Design review of an antibody Fv against a Microbacteriaceae fucosidase-like domain

The target was an alpha fucosidase A-like C-terminal domain-containing protein from Microbacteriaceae, possibly just one domain of it.

Target sequence: MLLGSDDETLTVLPALPSVWARGAVTGLRARGGLVVDRLEWSPGRASLTVRRVPGAEWLVPADGTRLRTPRDAVPRVDGREVSGGLAIGTEPVRVDVEWRD

Starting design: VH: EVQLQESGPSLVKPSQTLSLTCSVTGDSVSNYVNSWIRKFPGNKLEYMGYISSSGRTDYHPSLKSRISITRDTSKNQYYLQLNSVTTEDTATYYCASGGPQVWGAGTTVTVSS VL: DIVLTQSPATLSVTPGDSVSLSCRASQSVSNSLHWYQQKSHESPRLLIKYVSYSLSGIPSRFSGSGSGTDFTLSINSVETEDFGMYFCQQDYNFLWTFGGGTKLEIK

In silico complex, binder last:
């Protein structure tokens, strides 16, 4: 599948079929009121825009949301690595991930 | 606070290669997505491409055959090379970092014989 | 390519007027639409990200609205320091594009 989630974790592209080398999906939902407005991928990279729906701010995990990524690649916001959980509020945040195939 | 400064020639002849340098201070070049953006006469902005913090590049399709963006982390710089320039490449060239949020001052390049 | 069309190309106003600048996308960009200001002889400055989220230090007279394909930057009571170029930009896909710009000038 393209997205997995639990209370504290968002898993990006956990089971991407090899024949889907590039693609995009919109409007994915995850636990805790998270919405991924867009997830786009191509060989060795993915980008997602994620936010929390209004009214779900109380569901923010204490240590933020941990992203699990292909090949355990460290996700980046504005080019900077996220070393722990990402605090995702109602303002969208764009997350970029790059890995080697 | 990261700061960017473009440098390079202000005049390039047609068919030559335009080479520009972006010098980064205040933080490491490898901490950012670093891009080149140009503004044509008439105020049109074109996103030319970027080099990511991991060194991956992606380019505007119209430029892909003649553009190269590289970096040198030891000098804290990244570079633009644009091959086979024409008068249509006359523009102000900006380096930029982030989404982009931080921009250099820009350098005007004229392509003329 | 996602084309962003800004209108009008030029907007001539007197300080104190309130104005709206339009950006229309050739396909939906959801909320991945951002606004930049560029004054004469300066580099572009990010004003608003994700349609309506102003960066720190941006005067409250600037606001953004819209979704999908139609977006608006509003400036309530234009001040003399606001004259210059305004650009929208999308990062919805990997090919980031800018609009053609609106020049805000003194009448």
């Amino acid at each position: 599948m393209l997205l997995g989630s639990d209370d504290e974790t968002l898993t990006v592209l956990p089971a991407l079929p090899s024949v889907w080398a590039r693609g995009a999906v919109t409007g994915l939902r995850a636990r805790g009121g998270l919405v991924v407005d867009r997830l786009e991928w191509s060989p060795g990279r993915a980008s997602l825009t994620v936010r929390r729906v209004p009214g779900a701010e109380w569901l923010v995990p204490a240590d933020g949301t941990r992203l699990r990524t292909p090949r355990d690649a460290v996700p980046r916001v504005d080019g900077r690595e996220v070393s722990g959980g990402l605090a995702i509020g109602t303002e969208p945040v764009r997350v970029d991930v790059e890995w080697r195939d | 606070e990261v700061q960017l400064q473009e440098s390079g020639p202000s005049l390039v002849k047609p068919s030559q290669t335009l080479s520009l340098t972006c010098s980064v201070t205040g933080d490491s070049v490898s901490n950012y997505v670093n891009s080149w953006i140009r503004k044509f006469p008439g105020n049109k902005l074109e996103y030319m491409g970027y080099i990511s913090s991991s060194g991956r590049t992606d380019y505007h399709p119209s430029l892909k055959s003649r553009i190269s963006i590289t970096r040198d982390t030891s000098k804290n710089q990244y570079y633009l090379q644009l091959n086979s320039v024409t008068t249509e490449d006359t523009a102000t060239y900006y380096c930029a970092s982030g989404g982009p949020q931080v921009w250099g001052a820009g350098t005007t390049v004229t392509v003329s014989s | 390519d996602i084309v962003l069309t800004q209108s009008p190309a030029t907007l001539s106003v007197t300080p104190g007027d309130s104005v709206s600048l339009s950006c229309r996308a050739s396909q939906s960009v959801s909320n991945s639409l951002h606004w930049y200001q560029q004054k004469s002889h300066e580099s572009p400055r990010l004003l608003i990200k994700y349609v309506s989220y102003s960066l720190s230090g941006i005067p409250s007279r600037f606001s953004g609205s819209g979704s999908g394909t139609d977006f608006t930057l509003s400036i309530n009571s234009v001040e003399t320091e606001d004259f210059g170029m305004y650009f929208c930009q999308q990062d919805y896909n990997f090919l980031w594009t800018f609009g053609g710009g609106t020049k805000l000038e003194i009448k």

Every structure and binding effect described here was predicted by computation, not measured. Numbering runs sequentially along each chain.

The starting design lay across several target strands and neighboring loops. Heavy-chain CDR-H1 met the target's R80 through D27, N31 and Y32, while CDR-H2 faced R45, R76 and E98. Light-chain CDR-L2 covered the target's T90 to R94, and CDR-L3 reached R38, E40, the R45 to S47 stretch and R94. Each round was compared with the baseline, the best design up to that point.

Round 1. Light-chain F94L, in CDR-L3, likely made the Fv a much looser binder than the baseline. F94 had rested against the target's E40, W41, R45, A46 and S47, with its backbone hydrogen-bonded to E40. The leucine variant could not be placed reliably, suggesting that a smaller, branched hydrophobe was a poor substitute for the flat ring.

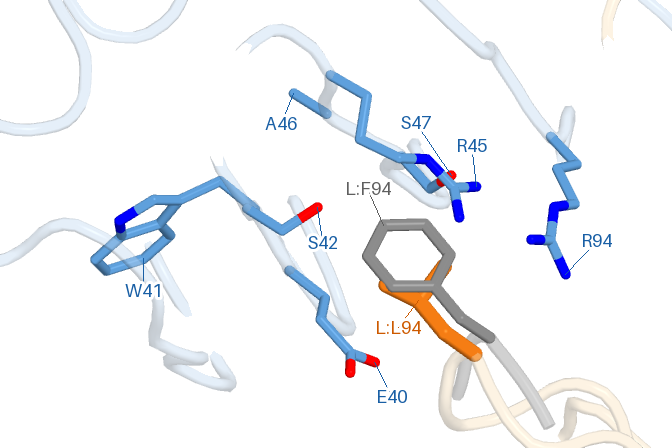
Light-chain F94L near target E40, W41, R45, A46 and S47, with the old side chain gray, the new one orange and target residues blue. Only one of the repeated predictions is pictured each time, with dashes for its possible hydrogen bonds; only those that persist from model to model count as bonds in the text.

Round 2. Heavy-chain Y32H, in CDR-H1, was likely beneficial for binding and entered the baseline. The tyrosine had hydrogen-bonded to the target's R80, whereas the histidine lay against it. Light-chain Y53 also lost its hydrogen bond to the target's T90 backbone. The smaller ring may have fitted better beside the arginine, but these contacts did not clearly explain the gain.

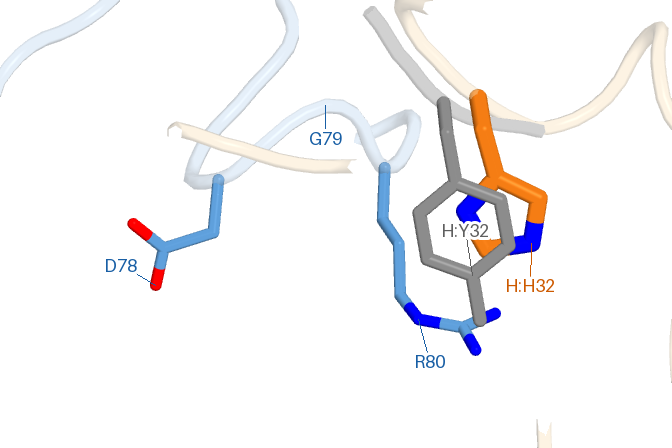
Heavy-chain Y32H beside target D78, G79 and R80.

Round 3. With heavy-chain R56Y, in CDR-H2, the complex was predicted to bind more tightly, and the mutation was kept. The arginine had hydrogen-bonded to the target's P43 backbone and touched G44 and E98, but sat close to the like-charged R45. The tyrosine lay against R45 and E98, plausibly replacing repulsion with a favorable ring contact. Elsewhere, heavy-chain V33 met the target's R76 and light-chain K49 gained a salt bridge to D78, while heavy-chain S52, S53 and S54 lost hydrogen bonds to E98 or R76.

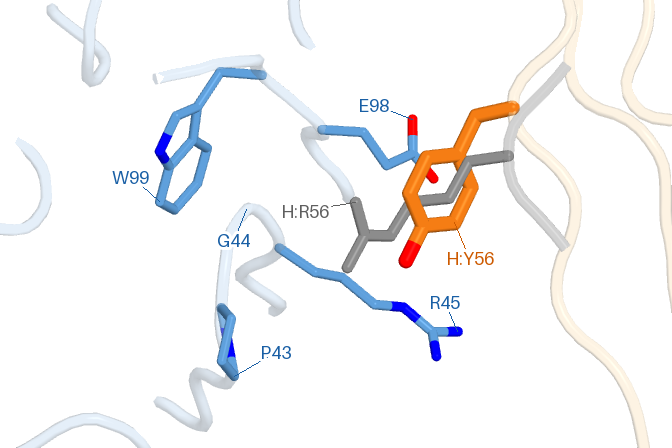
Heavy-chain R56Y near target P43, G44, R45 and E98.

Round 4. Light-chain F94Q likely loosened binding greatly relative to the baseline. No dependable binding mode emerged. Glutamine offered hydrogen bonding but presumably lacked the broad face that phenylalanine laid over the target's E40, W41 and R45 to S47.

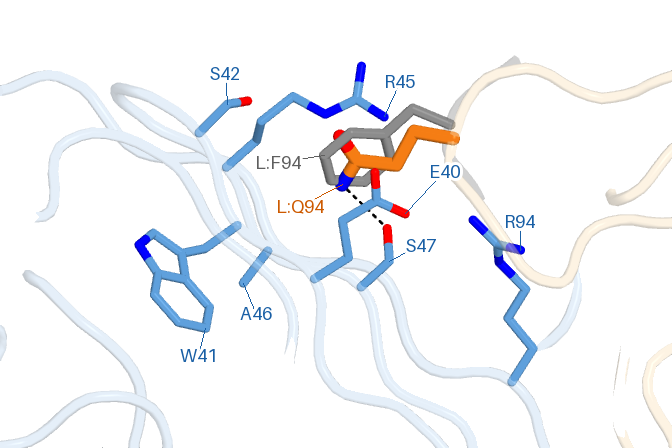
Light-chain F94Q near target E40, W41, R45 and S47.

Round 5. Heavy-chain N31K with light-chain Y92V/W96Y was likely detrimental to binding, and the set was dropped. Heavy-chain N31 had only grazed the target's G79 and R80, whereas K31 made a backbone-to-backbone hydrogen bond with E81. In CDR-L3, V92 still touched the target's R38 but lost the backbone hydrogen bond to it, and Y96 stayed against R94. Hydrogen bonds from light-chain F94 to E40 and heavy-chain Y50 to E98 disappeared, although heavy-chain S52 regained one to E98. A less securely seated CDR-L3 was a possible cause, but the round isolated no single mutation.

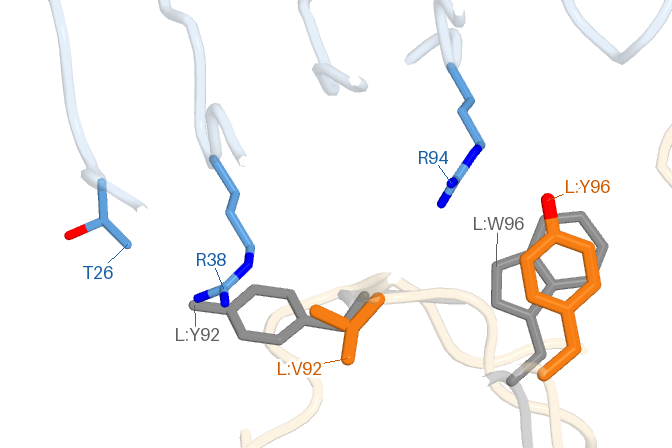
Light-chain Y92V/W96Y with target T26, R38 and R94.

Round 6. The complex carrying heavy-chain V33I, in CDR-H1, was predicted to bind less tightly than the baseline. Isoleucine preserved the contact and backbone hydrogen bond with the target's G79 but lost valine's contact with R76. The extra methyl group may have fitted poorly against this loop, and valine stayed.

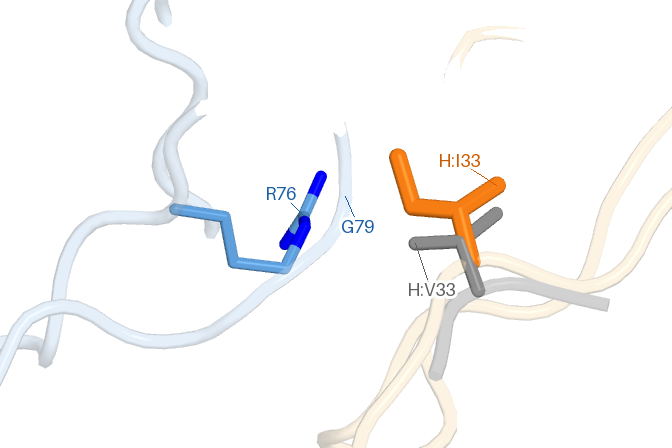
Heavy-chain V33I beside target R76 and G79.

Round 7. Light-chain F94K likely made a far looser binder than the baseline. Its position on the target could not be modelled with confidence. Lysine might have paired with the target's E40, but it would also have brought positive charge near R45. As with leucine and glutamine, the missing aromatic ring seemed the simplest explanation.

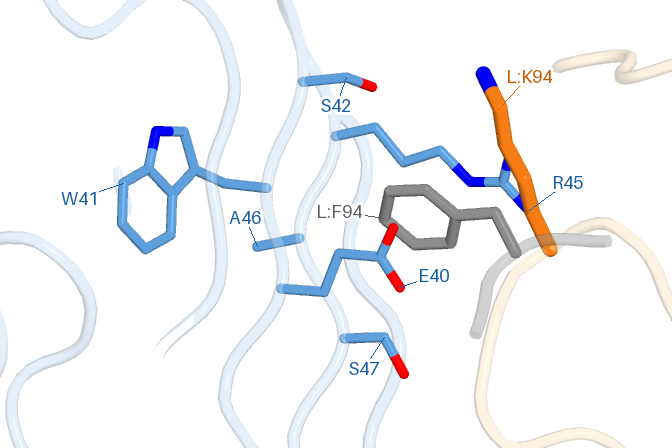
Light-chain F94K laid onto the earlier design's pose, near target E40, W41, R45 and S47.

Round 8. Heavy-chain G99T, in CDR-H3, was likely neutral for binding and was not adopted. The glycine had skimmed the target's D78 and R94, and the threonine made fuller contact with D78. There was apparently room for a small side chain, with little to gain from it.

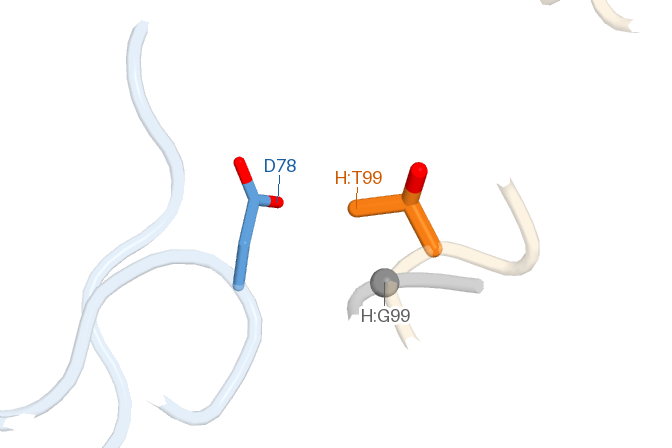
Heavy-chain G99T beside target D78.

Round 9. Heavy-chain G55D with light-chain N31I/Y53F gave a complex predicted to bind more tightly, and all three were carried forward. Heavy-chain position 55, in CDR-H2, made no persistent target contact before or after. In CDR-L1, the asparagine had only brushed the target's D37, T49, R51 and P92, whereas isoleucine settled against D37 and P92. In CDR-L2, F53 kept the tyrosine's contacts with the target's E91 and P92. A more hydrophobic surface around the proline may have helped, though no mutation could be credited alone.

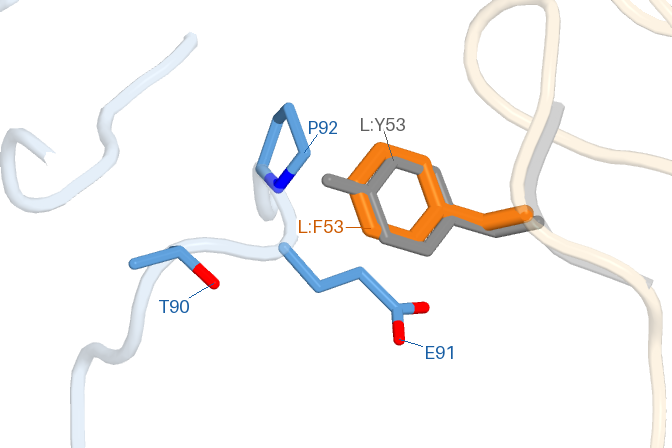
Light-chain Y53F against target T90, E91 and P92.

Round 10. Heavy-chain S52L/G98N with light-chain S32N likely made the Fv a much looser binder than the baseline. All three positions had been at the margin of contact. Heavy-chain L52 now pressed on the target's R45 and E98, heavy-chain N98 met D78 and G79, and light-chain N32 hydrogen-bonded to T49. However, heavy-chain Y50 lost its hydrogen bond to the target's E98. The added bulk may have crowded the interface, but the contacts did not account for so large a drop.

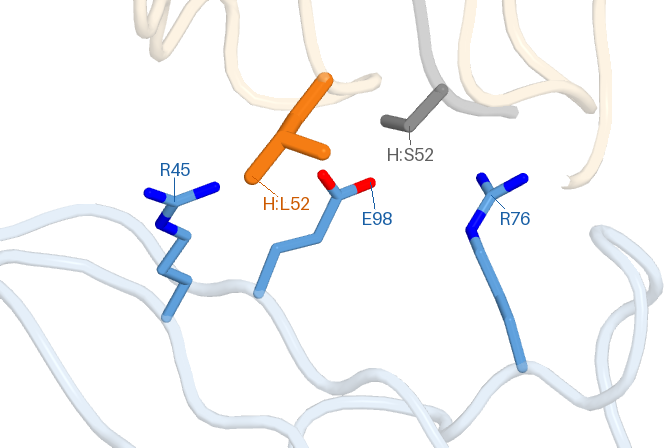
Heavy-chain S52L among target R45, R76 and E98.

Round 11. Light-chain Y92S was likely detrimental to binding relative to the baseline. Serine kept the backbone hydrogen bond to the target's R38 but gave up the ring's contact with it. Light-chain F94 also lost its backbone hydrogen bond to E40, as it had in the variant containing Y92V, and heavy-chain Y50 no longer lay against R45. The tyrosine may therefore have helped seat CDR-L3 as well as covering R38.

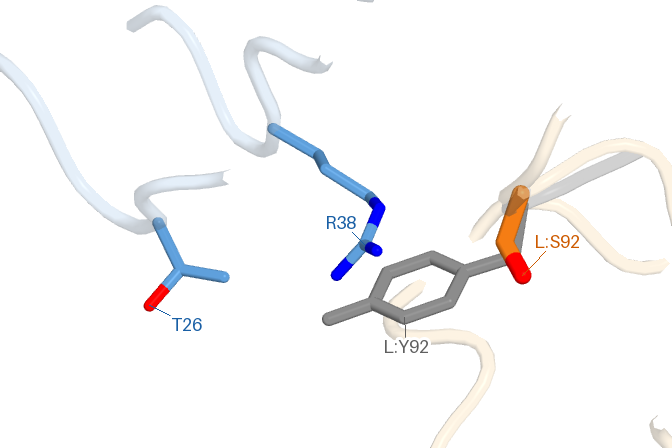
Light-chain Y92S near target T26 and R38.

Round 12. With heavy-chain Y50F/D58F and light-chain D91E, the complex was predicted to bind far less tightly than the baseline. No reliable arrangement was found. In CDR-H2, Y50F removed the hydroxyl that had hydrogen-bonded to the target's R45 and E98, and D58F removed a salt-bridge partner for R45. D91E lengthened a CDR-L3 residue that had fitted against the target's R94. Stripping polar partners from R45 was a plausible cause, though the three effects could not be separated.

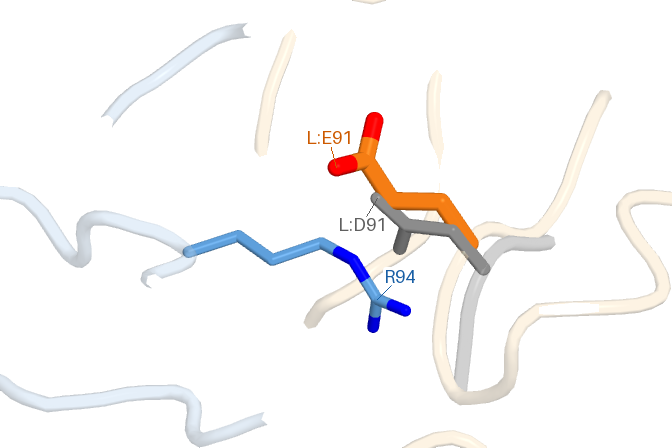
Light-chain D91E laid onto the earlier design's pose, beside target R94.

Round 13. Heavy-chain Y56R with light-chain F53R/Y92Q likely weakened binding severely relative to the baseline. The model gave no trustworthy placement. The three rings had covered, respectively, the target's R45 and E98, its E91 and P92, and its R38. Losing them together, and possibly restoring the repulsion with R45 relieved in round 3, could explain the result.

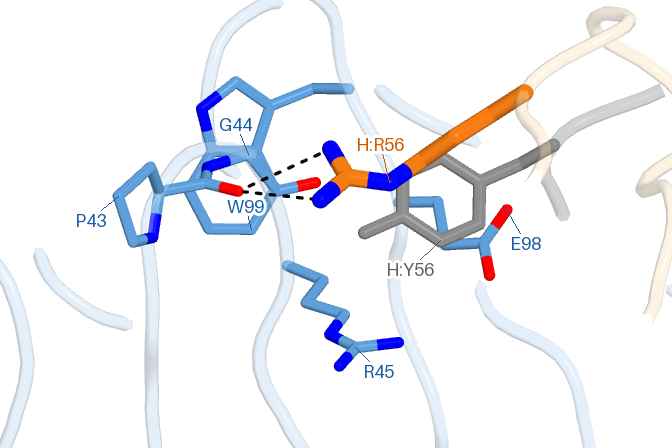
Heavy-chain Y56R near target P43, G44, R45 and E98.

Round 14. Light-chain F53W/Y92P/F94G was likely very detrimental to binding. The docking was too uncertain to assign new contacts. Tryptophan enlarged the ring facing the target's E91 and P92, proline replaced the ring on R38 and constrained the backbone, and glycine removed the side chain spanning E40 to S47. Earlier results made the loss of F94 a strong suspect, without clearing the other two mutations.

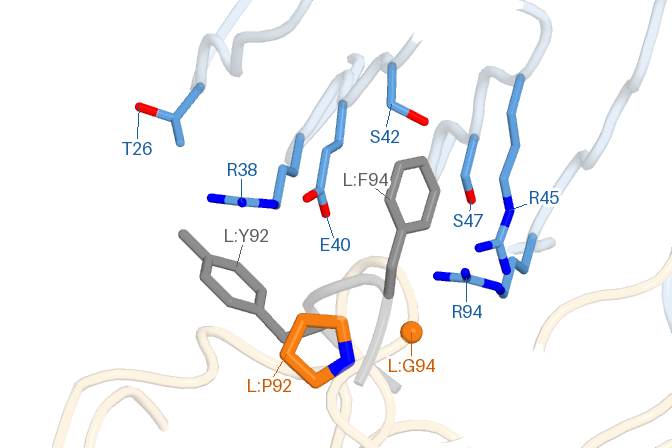
Light-chain Y92P/F94G laid onto the earlier design's pose, near target R38, E40, R45 and S47.

Round 15. The complex with heavy-chain N31K alone was predicted to bind about as tightly as the baseline, which stayed unchanged. Asparagine had lightly touched the target's G79, R80 and E81. The lysine variant gained a backbone-to-backbone hydrogen bond with E81 but placed positive charge near R80, and these effects may have cancelled. This pointed to the light-chain mutations as the likelier problem in round 5, although the baseline had changed since then.

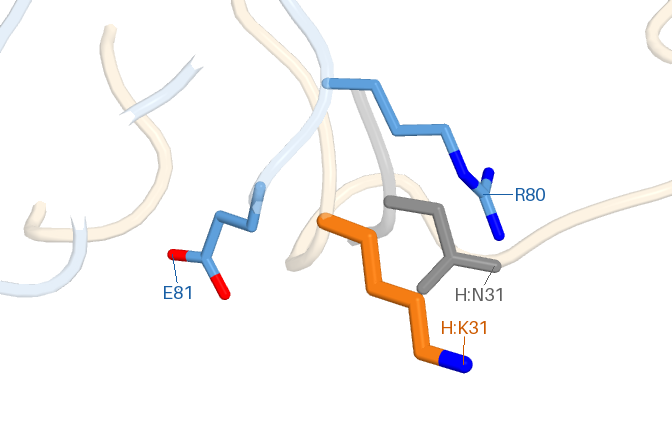
Heavy-chain N31K beside target R80 and E81.

The best design was the one from round 9, carrying heavy-chain Y32H/G55D/R56Y and light-chain N31I/Y53F. It was predicted to bind far better than the start, with a confidently modelled interface.

Final design: VH: EVQLQESGPSLVKPSQTLSLTCSVTGDSVSNHVNSWIRKFPGNKLEYMGYISSSDYTDYHPSLKSRISITRDTSKNQYYLQLNSVTTEDTATYYCASGGPQVWGAGTTVTVSS VL: DIVLTQSPATLSVTPGDSVSLSCRASQSVSISLHWYQQKSHESPRLLIKYVSFSLSGIPSRFSGSGSGTDFTLSINSVETEDFGMYFCQQDYNFLWTFGGGTKLEIK

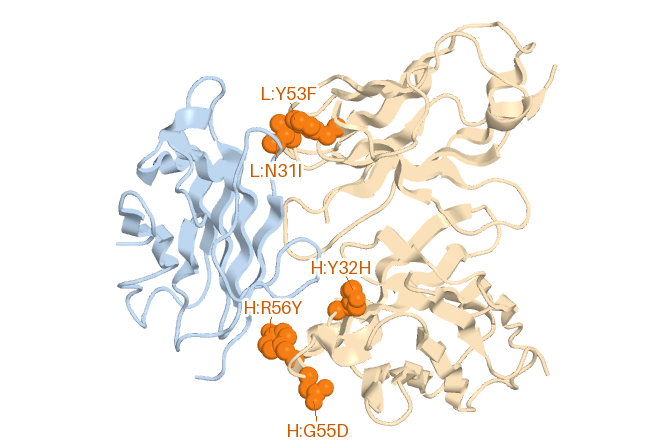
The whole final complex, with the target pale blue, the binder pale orange and side chains that differ from the start as orange spheres.

For this target, the predictions favored rings laid against its arginines, supported by polar partners. The clearest preference was for phenylalanine at light-chain 94, over the target's E40, W41 and R45 to S47. Light-chain Y92 was favored on R38, and light-chain Y50, D91 and W96 held R94 in the final model. Around the target's R45 and E98, the favored heavy-chain arrangement was Y56 with the hydroxyl of Y50 and the carboxylate of D58.

The target's R76 to E81 loop suited compact heavy-chain H32 and V33, with heavy-chain D27 paired to R80 and H32 also hydrogen-bonded to it in the final model. Light-chain K49 bridged the target's D78 and E91, and hydrophobic light-chain I31 and F53 covered P92, though their benefit was predicted only together with heavy-chain G55D.

The predictions argued against giving up the rings at light-chain 92 and 94, placing arginine at heavy-chain 56, enlarging heavy-chain V33, or adding bulk at several marginal positions at once. Extra contacts alone did not reliably improve predicted binding.